User: The target is an archaeal molybdopterin synthase sulfur carrier subunit, with this sequence: MVKVKLFANFREIAGVREVEIDARDVYELLNKLVVEFPKMRELVFEGDRVREYVNIMVNEDLVRGNKDLSPSDVVAIFPPVSGGK

The starting design is a 65-residue minibinder: SNSEKRERSKRFLESQKRFLENEIEELASMDVGAMSEEERARVLSRMKGYAEDLKEAIRMLEEMQ

A model of the two together, with the target as the first chain:
Amino acid sequence: MVKVKLFANFREIAGVREVEIDARDVYELLNKLVVEFPKMRELVFEGDRVREYVNIMVNEDLVRGNKDLSPSDVVAIFPPVSGGK
Amino acid sequence: SNSEKRERSKRFLESQKRFLENEIEELASMDVGAMSEEERARVLSRMKGYAEDLKEAIRMLEEMQ
């Protein structure tokens, strides 16, 4: 089970700051996340692709694309930043 | 290099910190006298949530310093 930290509108949709998800890579994790919280789908995906604006950290690394995950990893998900608008 | 990747991650977290600070300031600047009780409760709840997000982002930055 990978620990997932949710920020801003992701946290608001989920109603919790953290969840645990059984996933072997980031894309599997994101797919399971939107199944559990359907309102996140539009934030995470455009069609079948992960939105370029979704920011994902695995431990202390900002990640691009898919990455394998271990149970000890911590994934943090942030929405795009757009300033105070 | 690992130094460049770490710096990129720091800049990202700093931009998130700034975003969260701005959201809190925007909510704090709203005219509460013009709001219903329900609207005020929602604003306070959002401010509390963003404050907790900000604390976590700061903690993550400190772990990288």

How does it sit?

Advisor: Two helices lie against the target. On the first, binder Phe12 and Leu13 cover target Met57 and Phe78, while binder Ser9 hydrogen-bonds to the target backbone. On the second, binder Asp53 forms salt bridges with target Arg11 and Arg17, and binder Glu56 with target Lys5. All structures and binding outcomes here are predictions from modelling, not measurements.

User: Binder Met60 rests on target Met57 and Phe78. Should M60E be considered a predicted gain-of-binding variant?

Advisor: No, it is predicted to lose a great deal of binding. No reliable pose emerges, probably because a carboxylate is costly to bury against hydrophobic side chains.

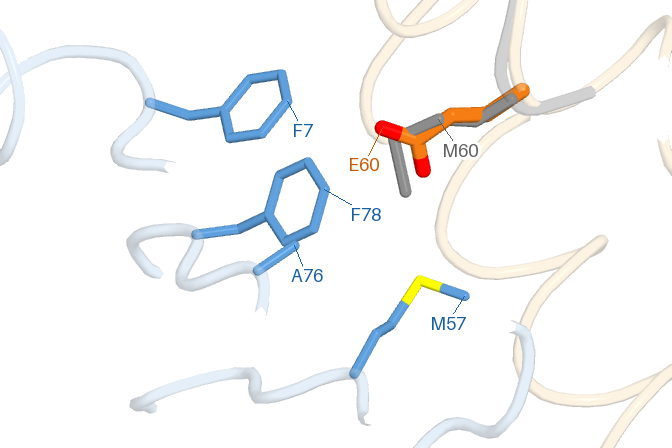
M60E overlaid on the earlier pose near target Phe7, Met57 and Phe78, with the old side chain gray, the new one orange and target residues blue. Dashes in these pictures mark polar contacts in a single prediction; a bond that most other predictions lack is treated as absent in the text.

User: Binder Lys5 has no steady contact, Ser9 bonds to the backbone of target Glu60 and Leu62, and binder Ala57 grazes target Phe7. Does K5R+S9N+A57V push predicted affinity up or down?

Advisor: Up, making this the best design so far. Binder Arg5 forms a salt bridge with target Asp61. Binder Asn9 keeps the backbone bonds, adds a hydrogen bond to that aspartate and touches target Met57, while binder Val57 packs on target Phe7. Any of the three could contribute.

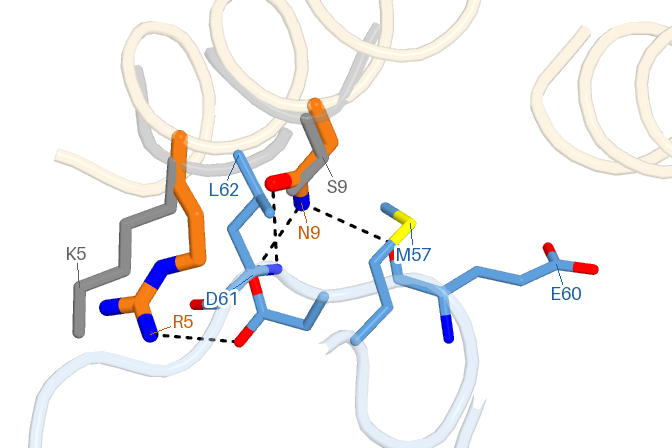
S9N and K5R beside target Met57, Glu60, Asp61 and Leu62.

User: Building on that, binder Ser15 only brushes target Val81. Is S15Q worth synthesizing for tighter binding?

Advisor: Probably not; predicted binding looks unchanged. The longer glutamine lies against target Val81, but that contact seems to add little.

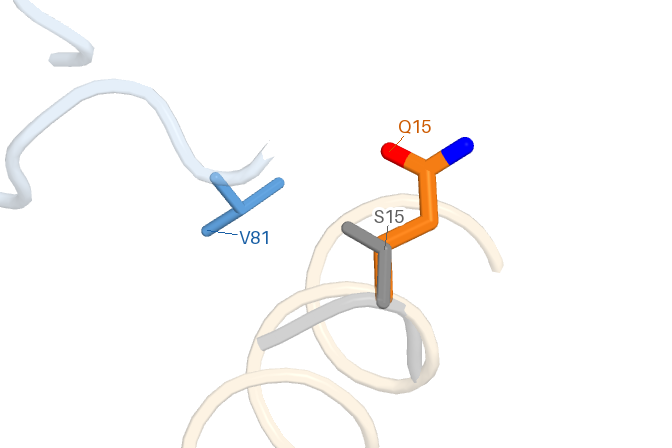
S15Q beside target Val81.

User: Binder Gln16 touches target Phe78 and hydrogen-bonds to the backbone of target Pro79. Say what Q16A does to the interaction.

Advisor: It tightens the predicted interaction and joins the best design so far. Alanine gives up the hydrogen bond but still touches target Phe78. Binder Phe12 now reaches target Val81, binder Phe19 target Pro79, and binder Val57 target Phe78. A smaller side chain may let these nonpolar neighbours settle closer.

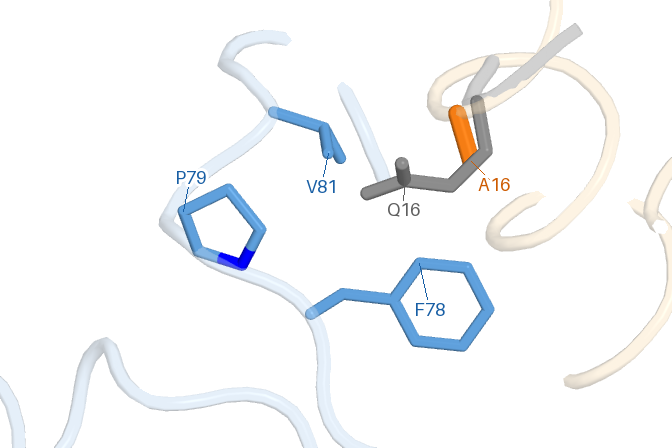
Q16A beside target Phe78, Pro79 and Val81.

User: Binder Leu13 touches target Met57, and binder Ala16 target Phe78. Binder Asp53 contacts target Phe7, the Ala8 backbone, Arg11 and Arg17. Categorise L13Y+A16V+D53N by its predicted effect on affinity.

Advisor: Strongly affinity-reducing in the model, which finds no dependable pose. Asparagine lacks the charge for salt bridges, and the two larger residues may crowd the interface, but their effects cannot be separated.

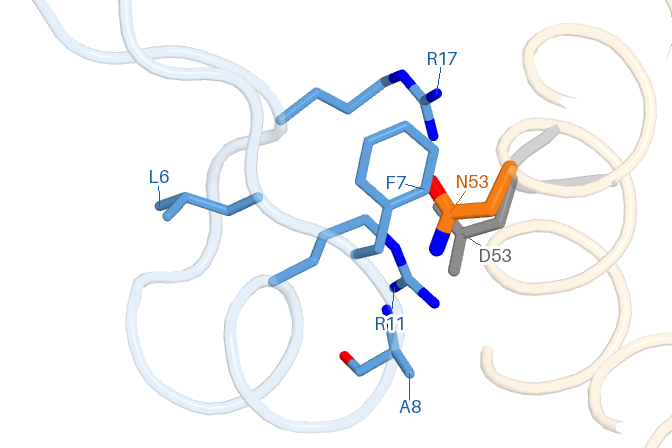
D53N overlaid on the earlier pose near target Phe7, Ala8, Arg11 and Arg17.

User: Binder Asn9 touches target Met57 and bonds to Asp61 and the nearby target backbone. Does the reversion N9S count as a predicted gain of binding?

Advisor: No, it is predicted to be neutral. Serine keeps the backbone bonds to target Glu60 and Leu62 and drops the rest, so asparagine's extra contacts appear dispensable.

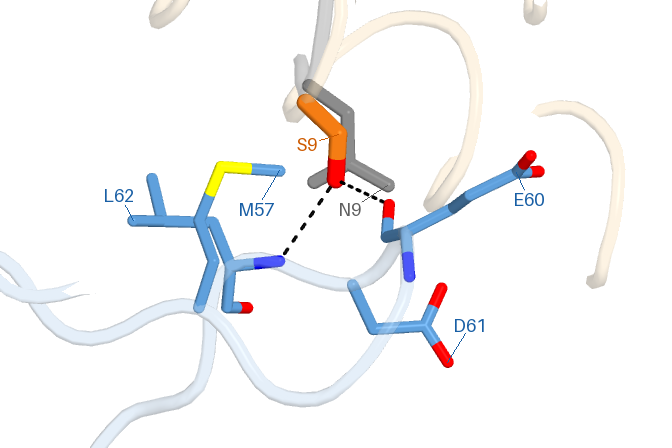
N9S beside target Met57, Glu60, Asp61 and Leu62.

User: Binder Glu52 hardly reaches target Arg17. I'd welcome your opinion on whether E52M moves predicted affinity up or down.

Advisor: Neither direction, it seems. Methionine hardly reaches that arginine either, so the original charge probably contributes little.

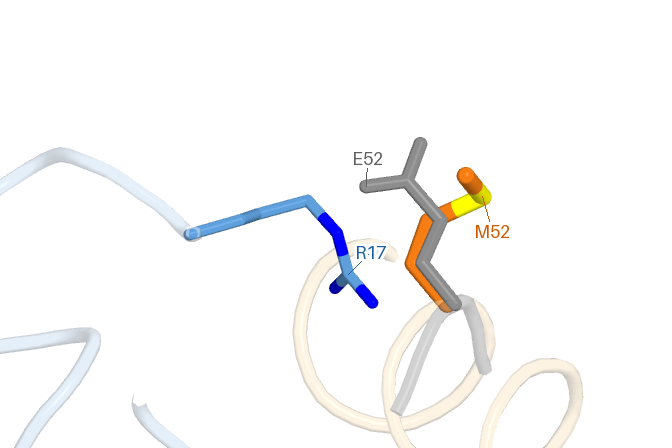
E52M near target Arg17.

User: Binder Phe12 contacts target Asn55, Met57, Leu62, Phe78 and Val81. Binder Asp53 pairs with two target arginines, and binder Glu63 sits near the like-charged target Glu60. Is F12Q+D53R+E63T worth making?

Advisor: No, it is predicted to bind far worse, with no trustworthy pose. Glutamine puts a polar group into a largely hydrophobic patch, and binder Arg53 would face positive charges. Either could be responsible.

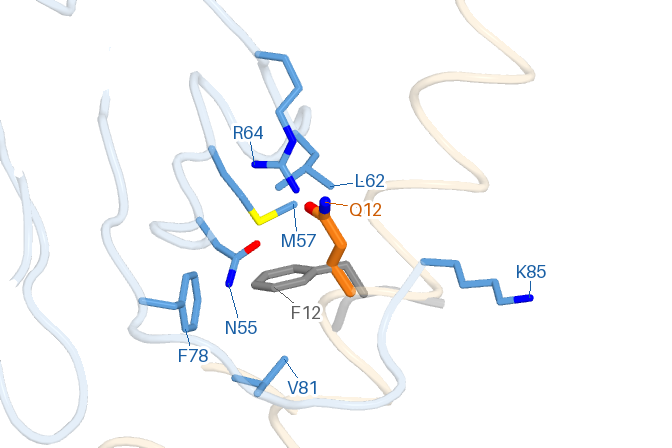
F12Q overlaid on the earlier pose near target Asn55, Met57, Leu62, Phe78 and Val81.

User: With binder Phe12 on that patch, Glu52 just short of target Arg17 and binder Glu63 near target Glu60, what does F12A+E52D+E63R do?

Advisor: It loosens the predicted interaction. Binder Ala12 retains only target Leu62, binder Asp52 remains marginal, and binder Arg63 gains a salt bridge with target Glu60. Losing the ring's broad coverage is the likeliest cause, though it is not isolated.

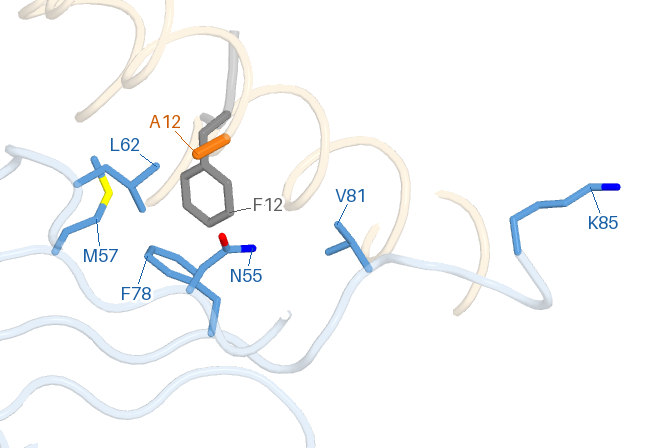
F12A beside target Asn55, Met57, Leu62, Phe78 and Val81.

User: Binder Gly49 makes a backbone hydrogen bond to target Arg11, and binder Glu52 skims target Arg17. Binder Glu56 pairs with target Lys5 and touches Phe7. How would you categorise G49D+E52D+E56W?

Advisor: As sharply reducing predicted affinity. Both new aspartates form salt bridges with target Arg17, and binder Asp49 also with target Arg11. Binder Trp56 covers target Phe7, Ala76 and Phe78. However, the bridge to target Lys5 goes, and binder Val57 leaves target Phe7. The added bulk may disturb the fit despite the new contacts.

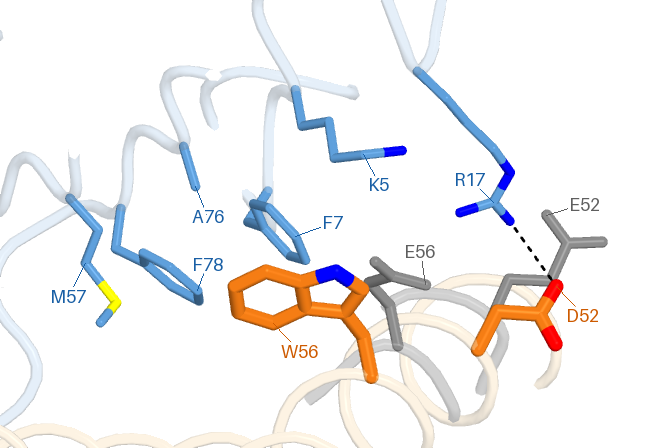
E56W and E52D near target Lys5, Phe7, Arg17, Ala76 and Phe78.

User: Binder Leu13 leans on target Met57. Should L13V be considered a predicted gain-of-binding variant?

Advisor: No, computed binding is about level. Valine still touches target Met57, and binder Met60 regains target Phe78. A smaller aliphatic residue apparently suffices.

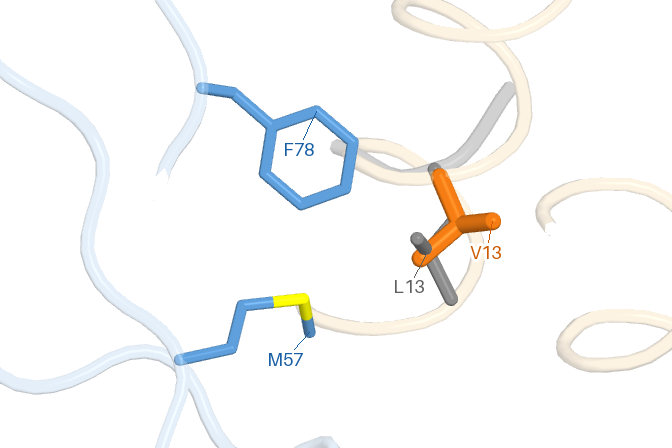
L13V beside target Met57 and Phe78.

User: Binder Glu63 lies close to target Glu60, both negative. Does E63K send predicted affinity up or down?

Advisor: Neither, it appears. Lysine forms a salt bridge with target Glu60, but binder Arg59 loses its own bridge to that residue, so one pairing may simply replace another.

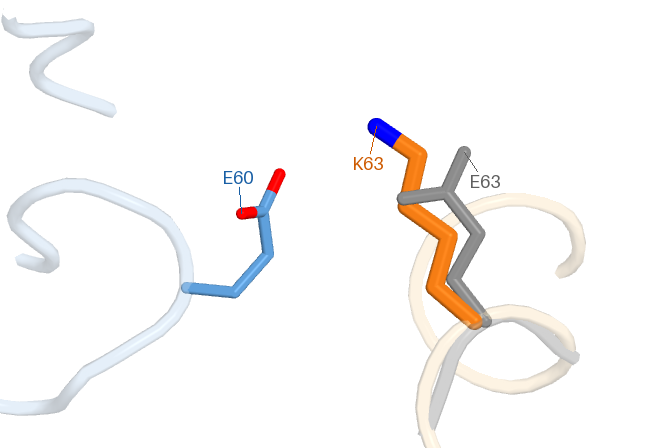
E63K beside target Glu60.

User: Binder Arg5 pairs with target Asp61, binder Leu13 touches target Met57, and binder Glu63 neighbours target Glu60. Would R5K+L13Y+E63Q be worth synthesizing?

Advisor: No, the prediction is weaker binding. Binder Lys5 keeps the salt bridge, and binder Gln63 makes little contact. Binder Tyr13 spreads over target Met57, Glu60 and Phe78, while binder Phe12 loses target Leu62 and binder Val57 loses target Phe7. Tyrosine may be displacing its neighbours, though it is not tested alone.

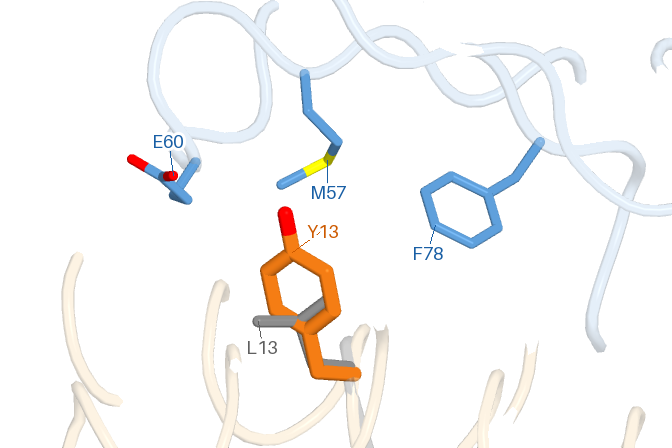
L13Y beside target Met57, Glu60 and Phe78.

User: Binder Asn9 bonds to target Asp61 and the backbone of Glu60 and Leu62. Say what N9T does to the interaction.

Advisor: Nothing notable; the modelled interaction holds. Threonine touches target Asp61 and Leu62 and keeps the backbone bond to the latter. A small polar residue seems to be enough.

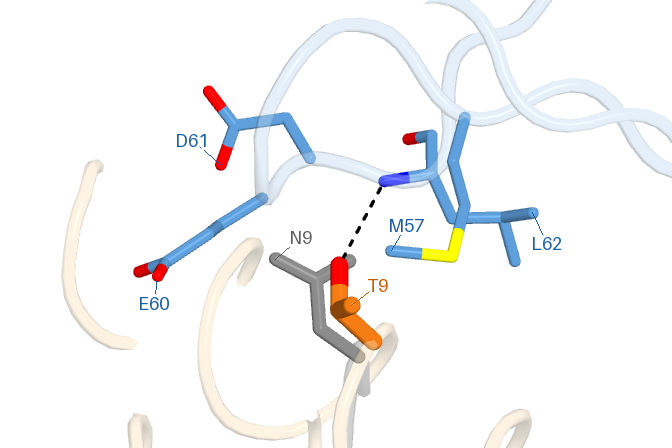
N9T beside target Met57, Glu60, Asp61 and Leu62.

User: Binder Arg5 pairs with target Asp61, and binder Glu52 grazes target Arg17. Binder Arg59 bridges to target Glu60 but is also near target Lys5. Categorise R5K+E52N+R59T.

Advisor: Affinity-neutral, by prediction. Binder Lys5 preserves the salt bridge, Asn52 stays peripheral, and Thr59 has no lasting contact. Removing binder Arg59 takes away both an attraction and a repulsion, which may cancel.

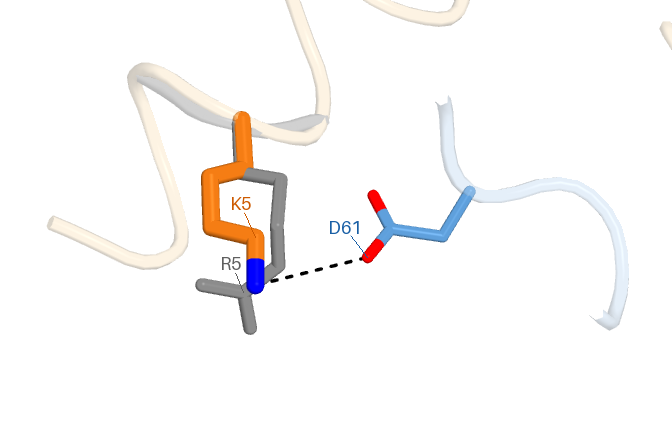
R5K beside target Asp61.

User: Binder Asn9 bonds around target Asp61, binder Arg11 has no regular partner, and binder Phe19 lies on target Pro79 and Val81. Is N9H+R11Q+F19Y a predicted gain-of-binding variant?

Advisor: No, it shows a large predicted loss. Binder His9 makes much the same contacts as threonine, Gln11 stays free, and Tyr19 keeps both partners. Binder Arg59 loses its bridge to target Glu60, but that also happens in neutral variants. The contacts do not explain this drop.

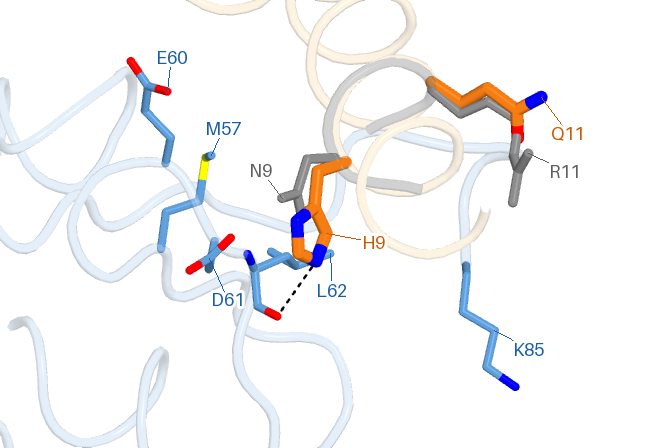
N9H and R11Q near target Met57, Glu60, Asp61 and Leu62.

User: Binder Asn9 bonds to target Asp61, binder Phe12 spans the patch around target Met57, and binder Ser15 brushes target Val81. Which way does N9S+F12L+S15Q push predicted affinity?

Advisor: Down. Binder Ser9 keeps its backbone bonds and Gln15 meets target Val81. Binder Leu12 holds target Asn55, Met57 and Phe78 but misses Leu62 and Val81. Since N9S and S15Q are each neutral alone, F12L is the probable cause: leucine is hydrophobic but covers less than the ring.

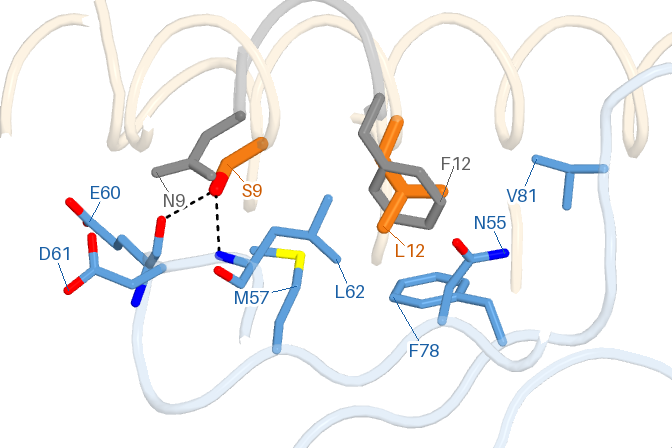
F12L and N9S near target Asn55, Met57, Asp61, Leu62, Phe78 and Val81.

User: Binder Asn9 and Phe12 both touch target Met57 among their other partners, and binder Tyr50 rests on target Ala8. Is N9M+F12H+Y50Q worth synthesizing for tighter binding?

Advisor: No, it is expected to bind much worse, and no convincing pose is found. Methionine is a poor hydrogen bonder, histidine is more polar than phenylalanine, and glutamine lacks tyrosine's ring. All three may contribute.

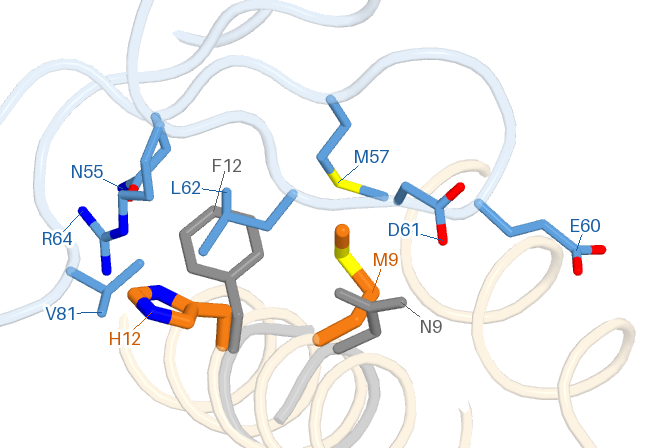
F12H and N9M overlaid on the earlier pose near target Asn55, Met57, Asp61, Leu62 and Val81.

User: Which design comes out best overall?

Advisor: The one carrying K5R+S9N+Q16A+A57V, which has a confidently modelled interface and is predicted to bind better than the start. Its sequence is: SNSERRERNKRFLESAKRFLENEIEELASMDVGAMSEEERARVLSRMKGYAEDLKEVIRMLEEMQ

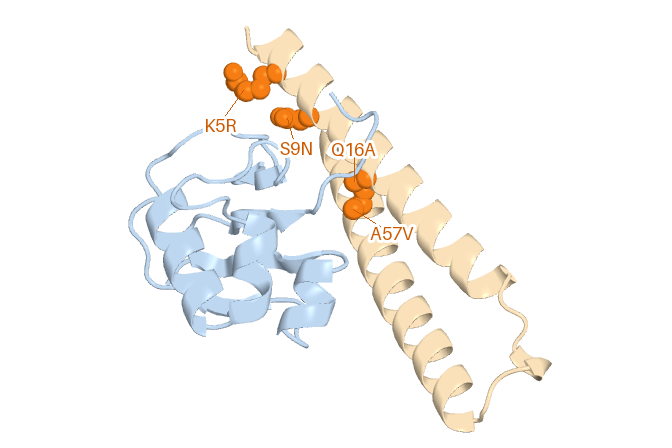
The final complex, with the target pale blue, the binder pale orange and the side chains that differ from the start as orange spheres.

User: What does this target want from a binder?

Advisor: The predictions favor close nonpolar packing over target Phe7, Met57 and Phe78. On the binder, that means phenylalanine at 12, leucine or valine at 13, alanine at 16 and methionine at 60. Valine at 57 fits too, although its contribution is never isolated.

Around that core, they favor a small polar residue at binder position 9 to bond with the target backbone, and arginine or lysine at 5 facing target Asp61. Binder Asp53 and Glu56, which pair with the target's positive residues, look worth keeping, though they change only alongside other substitutions. Binder positions 15, 52 and 63 appear tolerant.

The clearest thing to avoid is a negative charge at binder position 60. Combined substitutions also argue against replacing Phe12 or adding bulky aromatics at 13 and 56. Extra contacts and salt bridges do not by themselves improve predicted binding.